Engineer: The target is a bacterial thioredoxin, and the binder is a nanobody directed at a site made mostly of loops, with a little helix.

Target sequence: MKKLTFILAALWGAIPALAADSAALPRFINLGAGKCIPCKQMTPVRQAIQTEYAGQVEVVFIDVWENRGAGKQYGIRLIPTQIITDASGRELYRHEGYWPKEAVVAKMKELGLELKSPAEAAEAKDKA

Starting nanobody: QVQLQESGGGLVQAGGSLRLSCAASGSTYTPNEMGWYRQAPGKLRELVAAIDIGGDINYADSVKGRFTISRDNAKNTVYLQMNSLKAEDTAVYYCNALIDDDYSGREYWGQGTQVTVSS

Co-folded model of the target and the binder:
Amino acid sequence: MKKLTFILAALWGAIPALAADSAALPRFINLGAGKCIPCKQMTPVRQAIQTEYAGQVEVVFIDVWENRGAGKQYGIRLIPTQIITDASGRELYRHEGYWPKEAVVAKMKELGLELKSPAEAAEAKDKA
Amino acid sequence: QVQLQESGGGLVQAGGSLRLSCAASGSTYTPNEMGWYRQAPGKLRELVAAIDIGGDINYADSVKGRFTISRDNAKNTVYLQMNSLKAEDTAVYYCNALIDDDYSGREYWGQGTQVTVSS
């Protein structure tokens, strides 16, 4: 499947309100494998977070059985393993095994990542 | 404890053949993949051949047509038939297995078996 790449050109000088570059995002990095059965349990979790928190966290999947250097690079001993980074790429937390969506989101918020689901954003508007 | 037990290594003349075997014990789970890697002195460990639970096979280019990998899922055993051996095939050969339990996938390695091809 071909990627659609959106290239945003930033204009300097005449339009000061325009951003020069896209802001980096915190990452939810999933180390697993397509052939790993317990890793497949994380697929709906990744998809839900990617959908509900689009634009607020980057969800990454790395197949460490197909990319054998990746497991060593990240220093993991089993899959599935998840790593949460901040926007600068600094590792904040890692978890081994199945991790339900609610626990992932709670941990990201505990770590100081600002995340609001569409439901939470709608609730905030009603109170305003 | 999962253990990988290799056998079949040794000394052989160039042009000869060897058959390596590796049995995975200590797991009730059929490995998702089993395979062979090799490492010559001063070189990085490299893939030789791998075969997954469905029989899908991947060979290194350097061994295609000379080596044949197979597995017996009932015995959790992988075999490597090595024909037309060359001096550059001299290395320690390591068995590798990727095994899931109900909660996690892990990678296991054997202790290695020496294959020496003399000219």

How do they meet?

Analyst: Every structure and binding outcome here is computed, and none is measured. Numbering runs sequentially along each chain, without an antibody scheme. The nanobody's three CDR loops and framework Y37 face target K35, C36, I37, P38, W65, R68 and the stretch from R77 to P80.

Engineer: Is the D102N variant going to bind the target worse?

Analyst: No, it is predicted to bind better, and it becomes the parent sequence. This CDR3 residue only grazes target P38, before and after. Shedding a negative charge may help, but the contacts don't explain the gain.

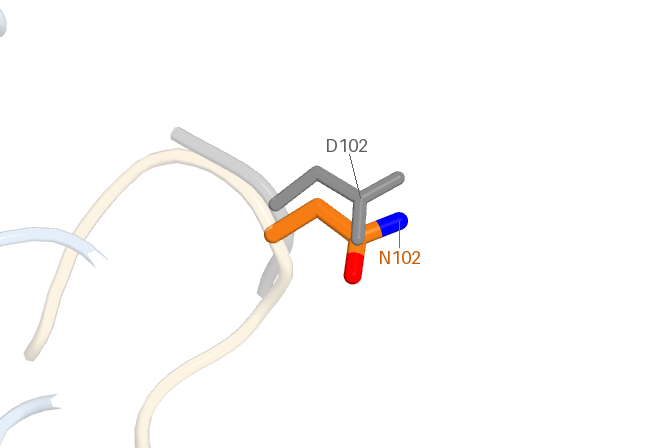
Close-up of D102N, with the old side chain gray and the new one orange; target residues, otherwise blue, are too distant to be drawn. These views use one predicted model apiece and draw its polar contacts as dashes; a bond that most other predictions lack is treated as absent in the text.

Engineer: Would G105K be a gain or a loss for binding?

Analyst: A large predicted loss. Binder G105, in CDR3, makes a backbone-to-backbone hydrogen bond with target I79, and with lysine no reliable binding pose emerges. That close approach probably leaves little room for a side chain.

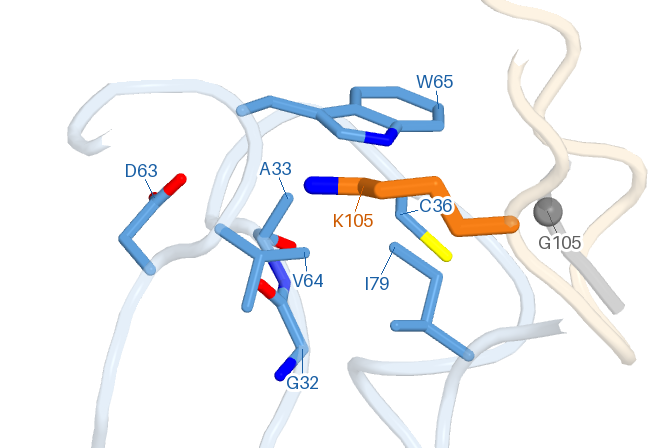
G105K laid onto the parent's pose, near target C36, W65 and I79.

Engineer: Tell me what E33Y does to affinity for the target.

Analyst: It lowers predicted affinity sharply. Binder E33, in CDR1, forms a salt bridge with target R68. Tyrosine is bulkier and uncharged, which may be why the variant has no convincing placement.

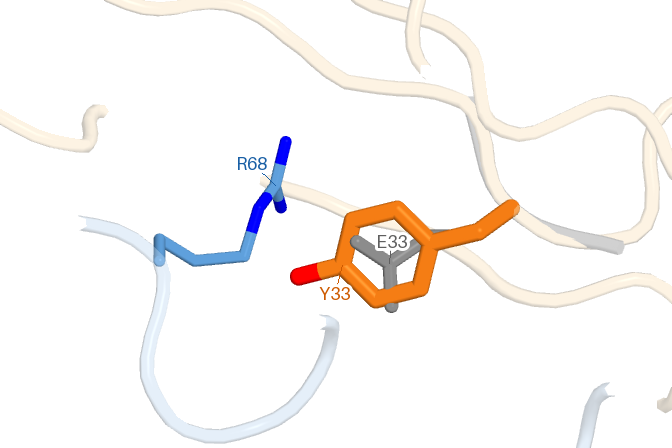
E33Y overlaid on the parent's pose, with target R68.

Engineer: Give me a call on N96D with Y103G: keep, cut, or indifferent?

Analyst: Cut; modelled binding is far worse. In the parent's CDR3, N96 hydrogen-bonds to target R68, while Y103 brushes target P38, I79 and P80. The variant cannot be placed with confidence, and this pair alone doesn't reveal which swap is responsible.

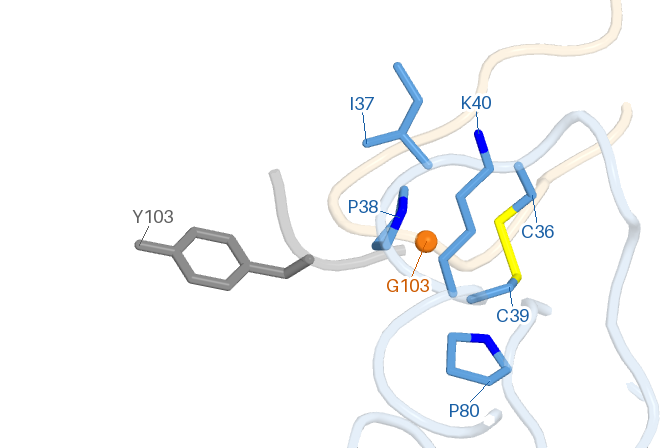
Y103G laid onto the parent's pose, with target C36 through K40 and P80.

Engineer: Is a variant with L98F and S104A going to bind worse?

Analyst: Yes, much worse in the prediction. In CDR3, L98 rests against target W65 and R68, and S104 against target L78. After the swaps there is no dependable pose. Phenylalanine may crowd its neighbours, or the serine hydroxyl may matter, but the effects can't be separated.

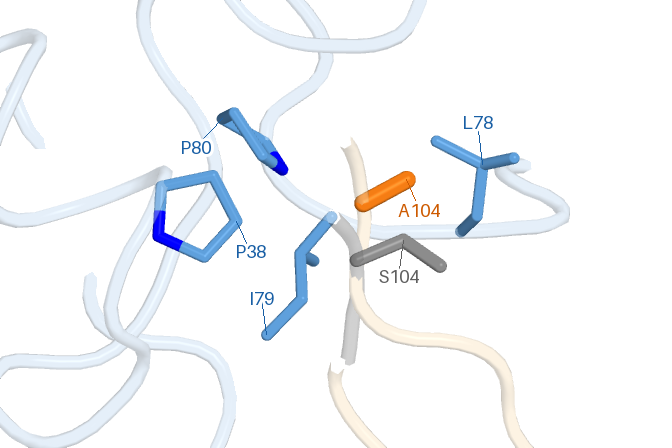
S104A, with target P38, L78, I79 and P80.

Engineer: Would S104D plus G105P be a gain or a loss?

Analyst: A predicted loss, with the nanobody sitting differently. Binder residue 104 trades its contact with target L78 for a salt bridge to R68. Binder P105 lies against target R77, L78 and I79 and makes a backbone hydrogen bond to W65, but the bond to I79 is gone. Proline restricts the backbone and lacks an amide hydrogen, so it may contribute to the rearrangement.

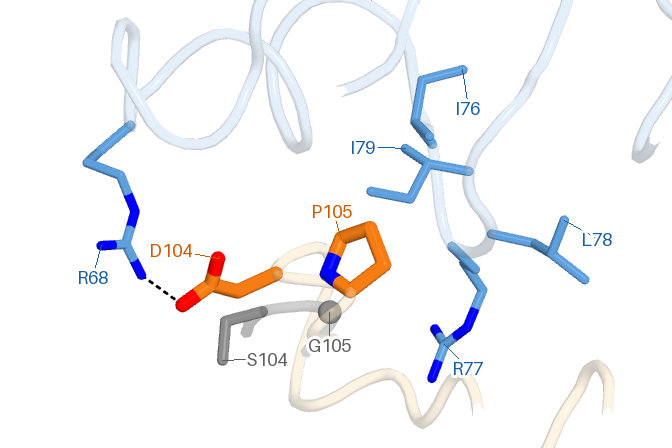
S104D and G105P, with the old binder laid onto the new pose beside target R68 and I76 through I79.

Engineer: What does N96D alone do to affinity?

Analyst: It greatly lowers computed affinity, so this swap is harmful even without Y103G. Binder N96 hydrogen-bonds to target R68, and although aspartate looks like a natural partner for arginine, the pose becomes uncertain. Perhaps another acid is unwelcome where binder E33 and E107 already pair with that charge.

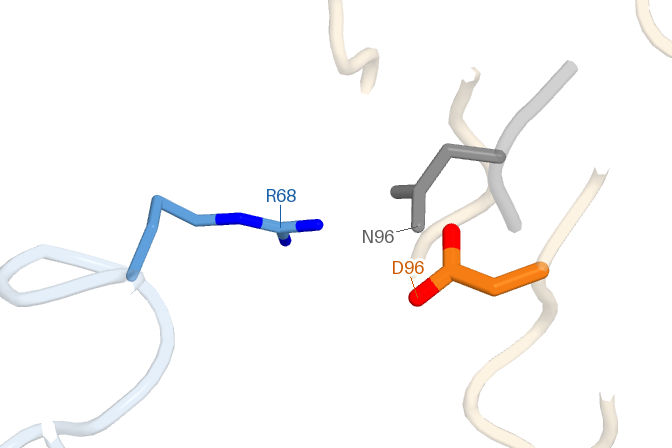
N96D, with target R68.

Engineer: Your call on L98D: keep, cut, or indifferent?

Analyst: Cut; expected binding falls steeply. Binder L98 offers a nonpolar surface to target W65 and R68, whereas aspartate yields no credible complex. Burying a charge beside tryptophan probably costs more than the nearby arginine can repay.

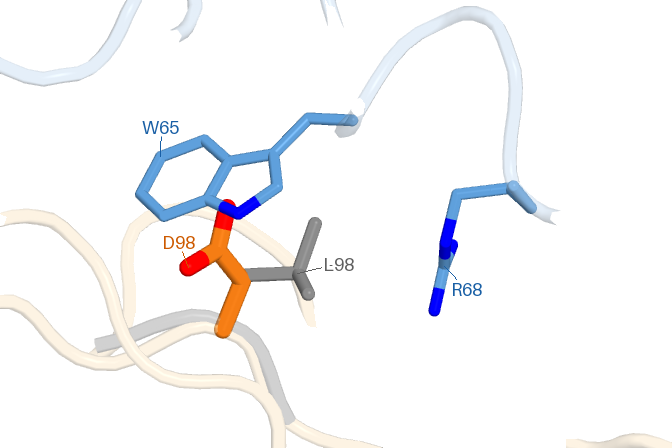
L98D overlaid on the parent's pose, with target W65 and R68.

Engineer: Is the variant with N32I and G105V going to bind worse?

Analyst: Yes, it is predicted to be far worse. In the starting interface, CDR1 residue N32 hydrogen-bonds to the backbone of target K35 and leans on W65, while binder G105 pairs with target I79. The variant has no reliable pose. Isoleucine's side chain cannot hydrogen-bond and valine adds branched bulk, so either could be at fault.

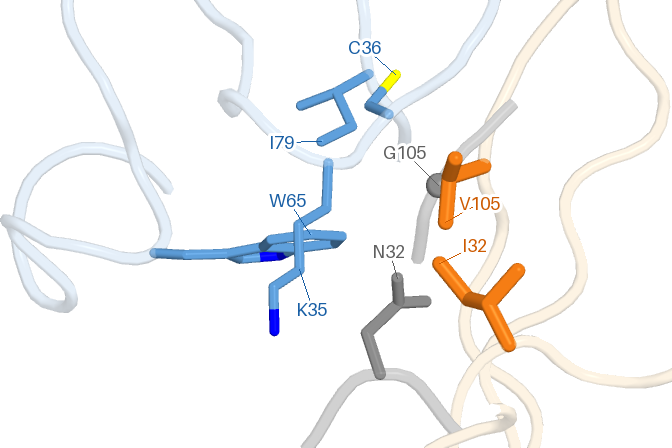
N32I and G105V, with target K35, C36, W65 and I79.

Engineer: Would N102H with Y103L be a gain or a loss?

Analyst: A predicted gain, and both swaps enter the parent sequence. Binder H102 skims target I37 as well as P38. Binder L103 keeps the tyrosine's faint contacts with target P38 and P80 but drops I79. Such marginal changes don't explain the improvement, and neither swap can take sole credit.

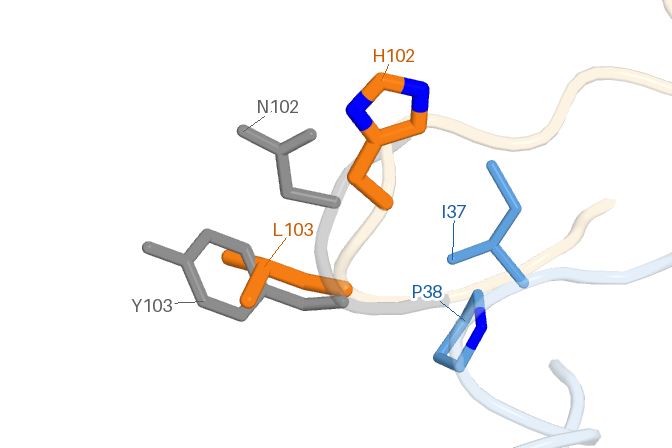
N102H and Y103L, with target I37 and P38.

Engineer: Tell me what E33R does to affinity.

Analyst: It lowers modelled affinity a great deal. The binder's salt bridge from E33 to target R68 gives way to an uncertain pose. Arginine would set positive against positive, and since neutral tyrosine also fares badly, the acid itself seems important.

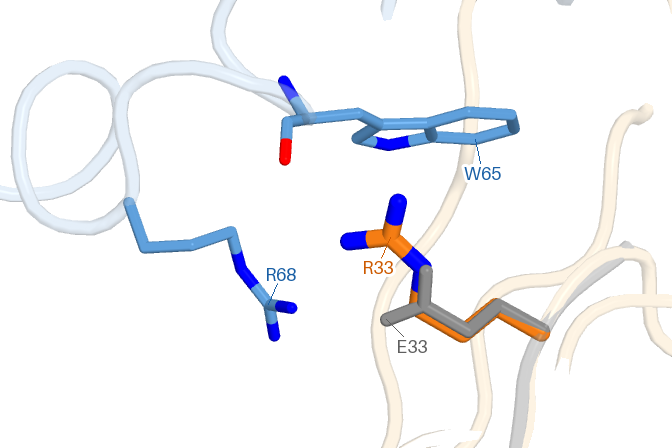
E33R laid onto the parent's pose, with target W65 and R68.

Engineer: Give me a call on L103Y with G105A: keep, cut, or indifferent?

Analyst: Cut; predicted binding is much weaker. Binder A105 retains the backbone bond to target I79, and residue 103 goes from light contacts to a backbone bond with target Y98. However, binder N96 and L98 both lose their hold on target R68. Tyrosine at 103 is compatible with those contacts in the starting design, so I suspect the added methyl shifts the loop, though that swap isn't isolated.

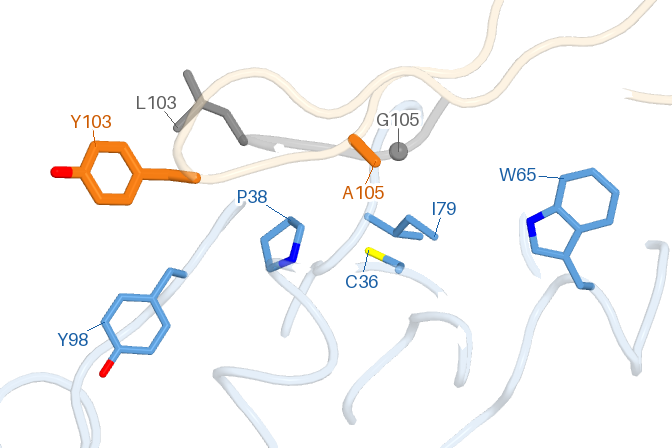
L103Y and G105A, with target C36, P38, W65, I79 and Y98.

Engineer: Is the D100G variant going to bind worse?

Analyst: Yes, far worse by prediction. D100, in CDR3, hydrogen-bonds to the backbone of target I37 and sits against P38. With glycine, no trustworthy pose appears. Aspartate suits the exposed backbone amides at the start of a helix, which may be its role here.

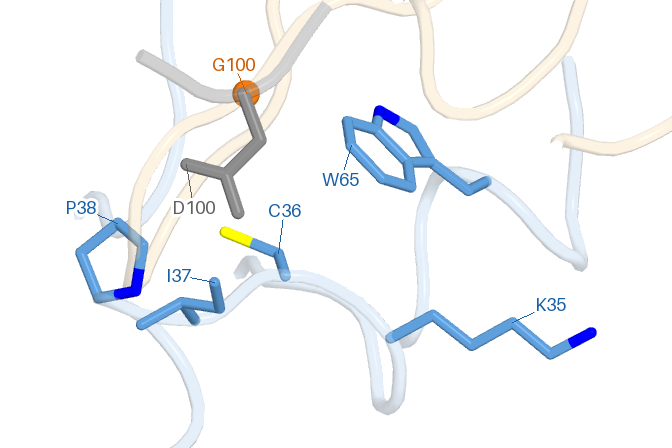
D100G overlaid on the parent's pose, with target K35 through P38 and W65.

Engineer: Would D52T together with D100N be a gain or a loss?

Analyst: A heavy computed loss. The swaps remove both the CDR2 acid that forms a salt bridge with target K35 and the charge beside the backbone of target I37, and the placement becomes doubtful. Either missing charge could account for that.

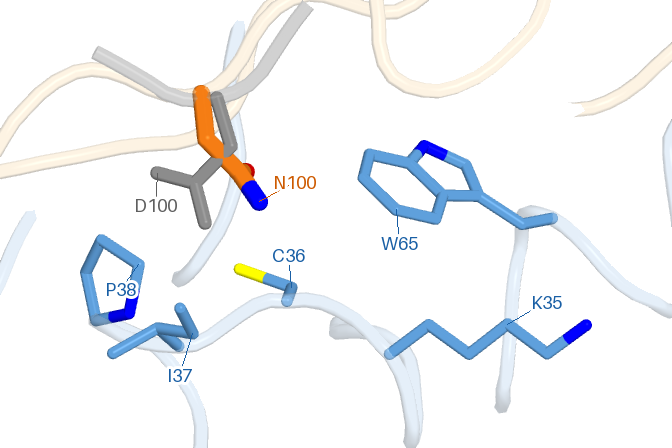
D100N, with target K35 through P38 and W65.

Engineer: Tell me what D100V does to affinity.

Analyst: It lowers predicted affinity severely. Binder V100 still touches target P38 and also reaches W65, but the hydrogen bond to I37 disappears, and binder N32 loses contact with target W65. Nonpolar packing seems a poor substitute for that polar anchor.

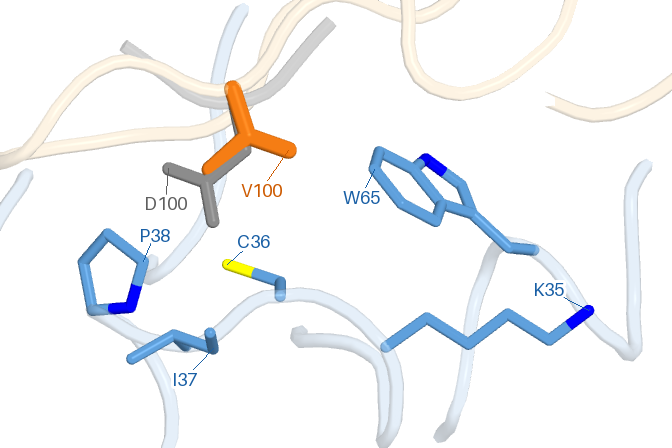
D100V, with target K35 through P38 and W65.

Engineer: Which design comes out best overall?

Analyst: The one carrying D102H and Y103L relative to the start. It is predicted to bind far better than the starting nanobody, with moderate confidence in its interface. The main contacts persist, except that binder N32 touches target W65 without hydrogen-bonding to K35.

Final sequence: QVQLQESGGGLVQAGGSLRLSCAASGSTYTPNEMGWYRQAPGKLRELVAAIDIGGDINYADSVKGRFTISRDNAKNTVYLQMNSLKAEDTAVYYCNALIDDHLSGREYWGQGTQVTVSS

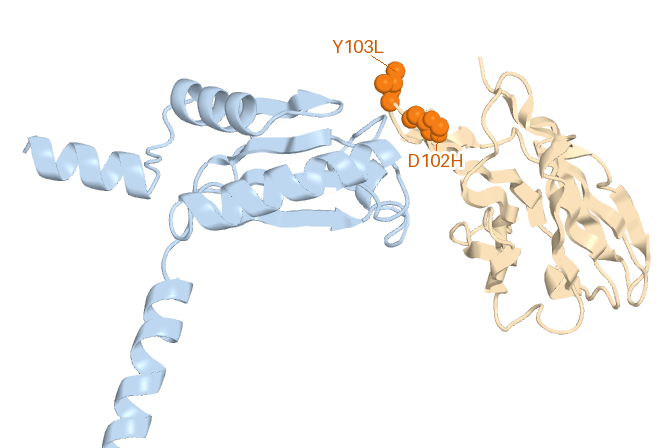
The whole final complex, with the target pale blue, the binder pale orange and the side chains from D102H and Y103L as orange spheres.

Engineer: So what does this target want from a binder?

Analyst: The predictions favor surrounding target R68 with the binder's acidic E33 and E107 and neutral, hydrogen-bonding Y37 and N96, while L98 lies against both that arginine and target W65. They also favor aspartate at binder 100 for the target's I37 backbone, and glycine at binder 105 for pairing with target I79. Binder N32, D52 and S104 add contacts but change only in paired swaps, and Y37 and E107 are never varied, so their individual importance is less certain.

Avoid removing the acids at binder 33 or 100, adding acids at 96 or 98, or putting bulk at 105. The predicted gains come at the edge of the interface, where the favored binder has histidine at 102 and leucine at 103 and leaves the central anchors in place.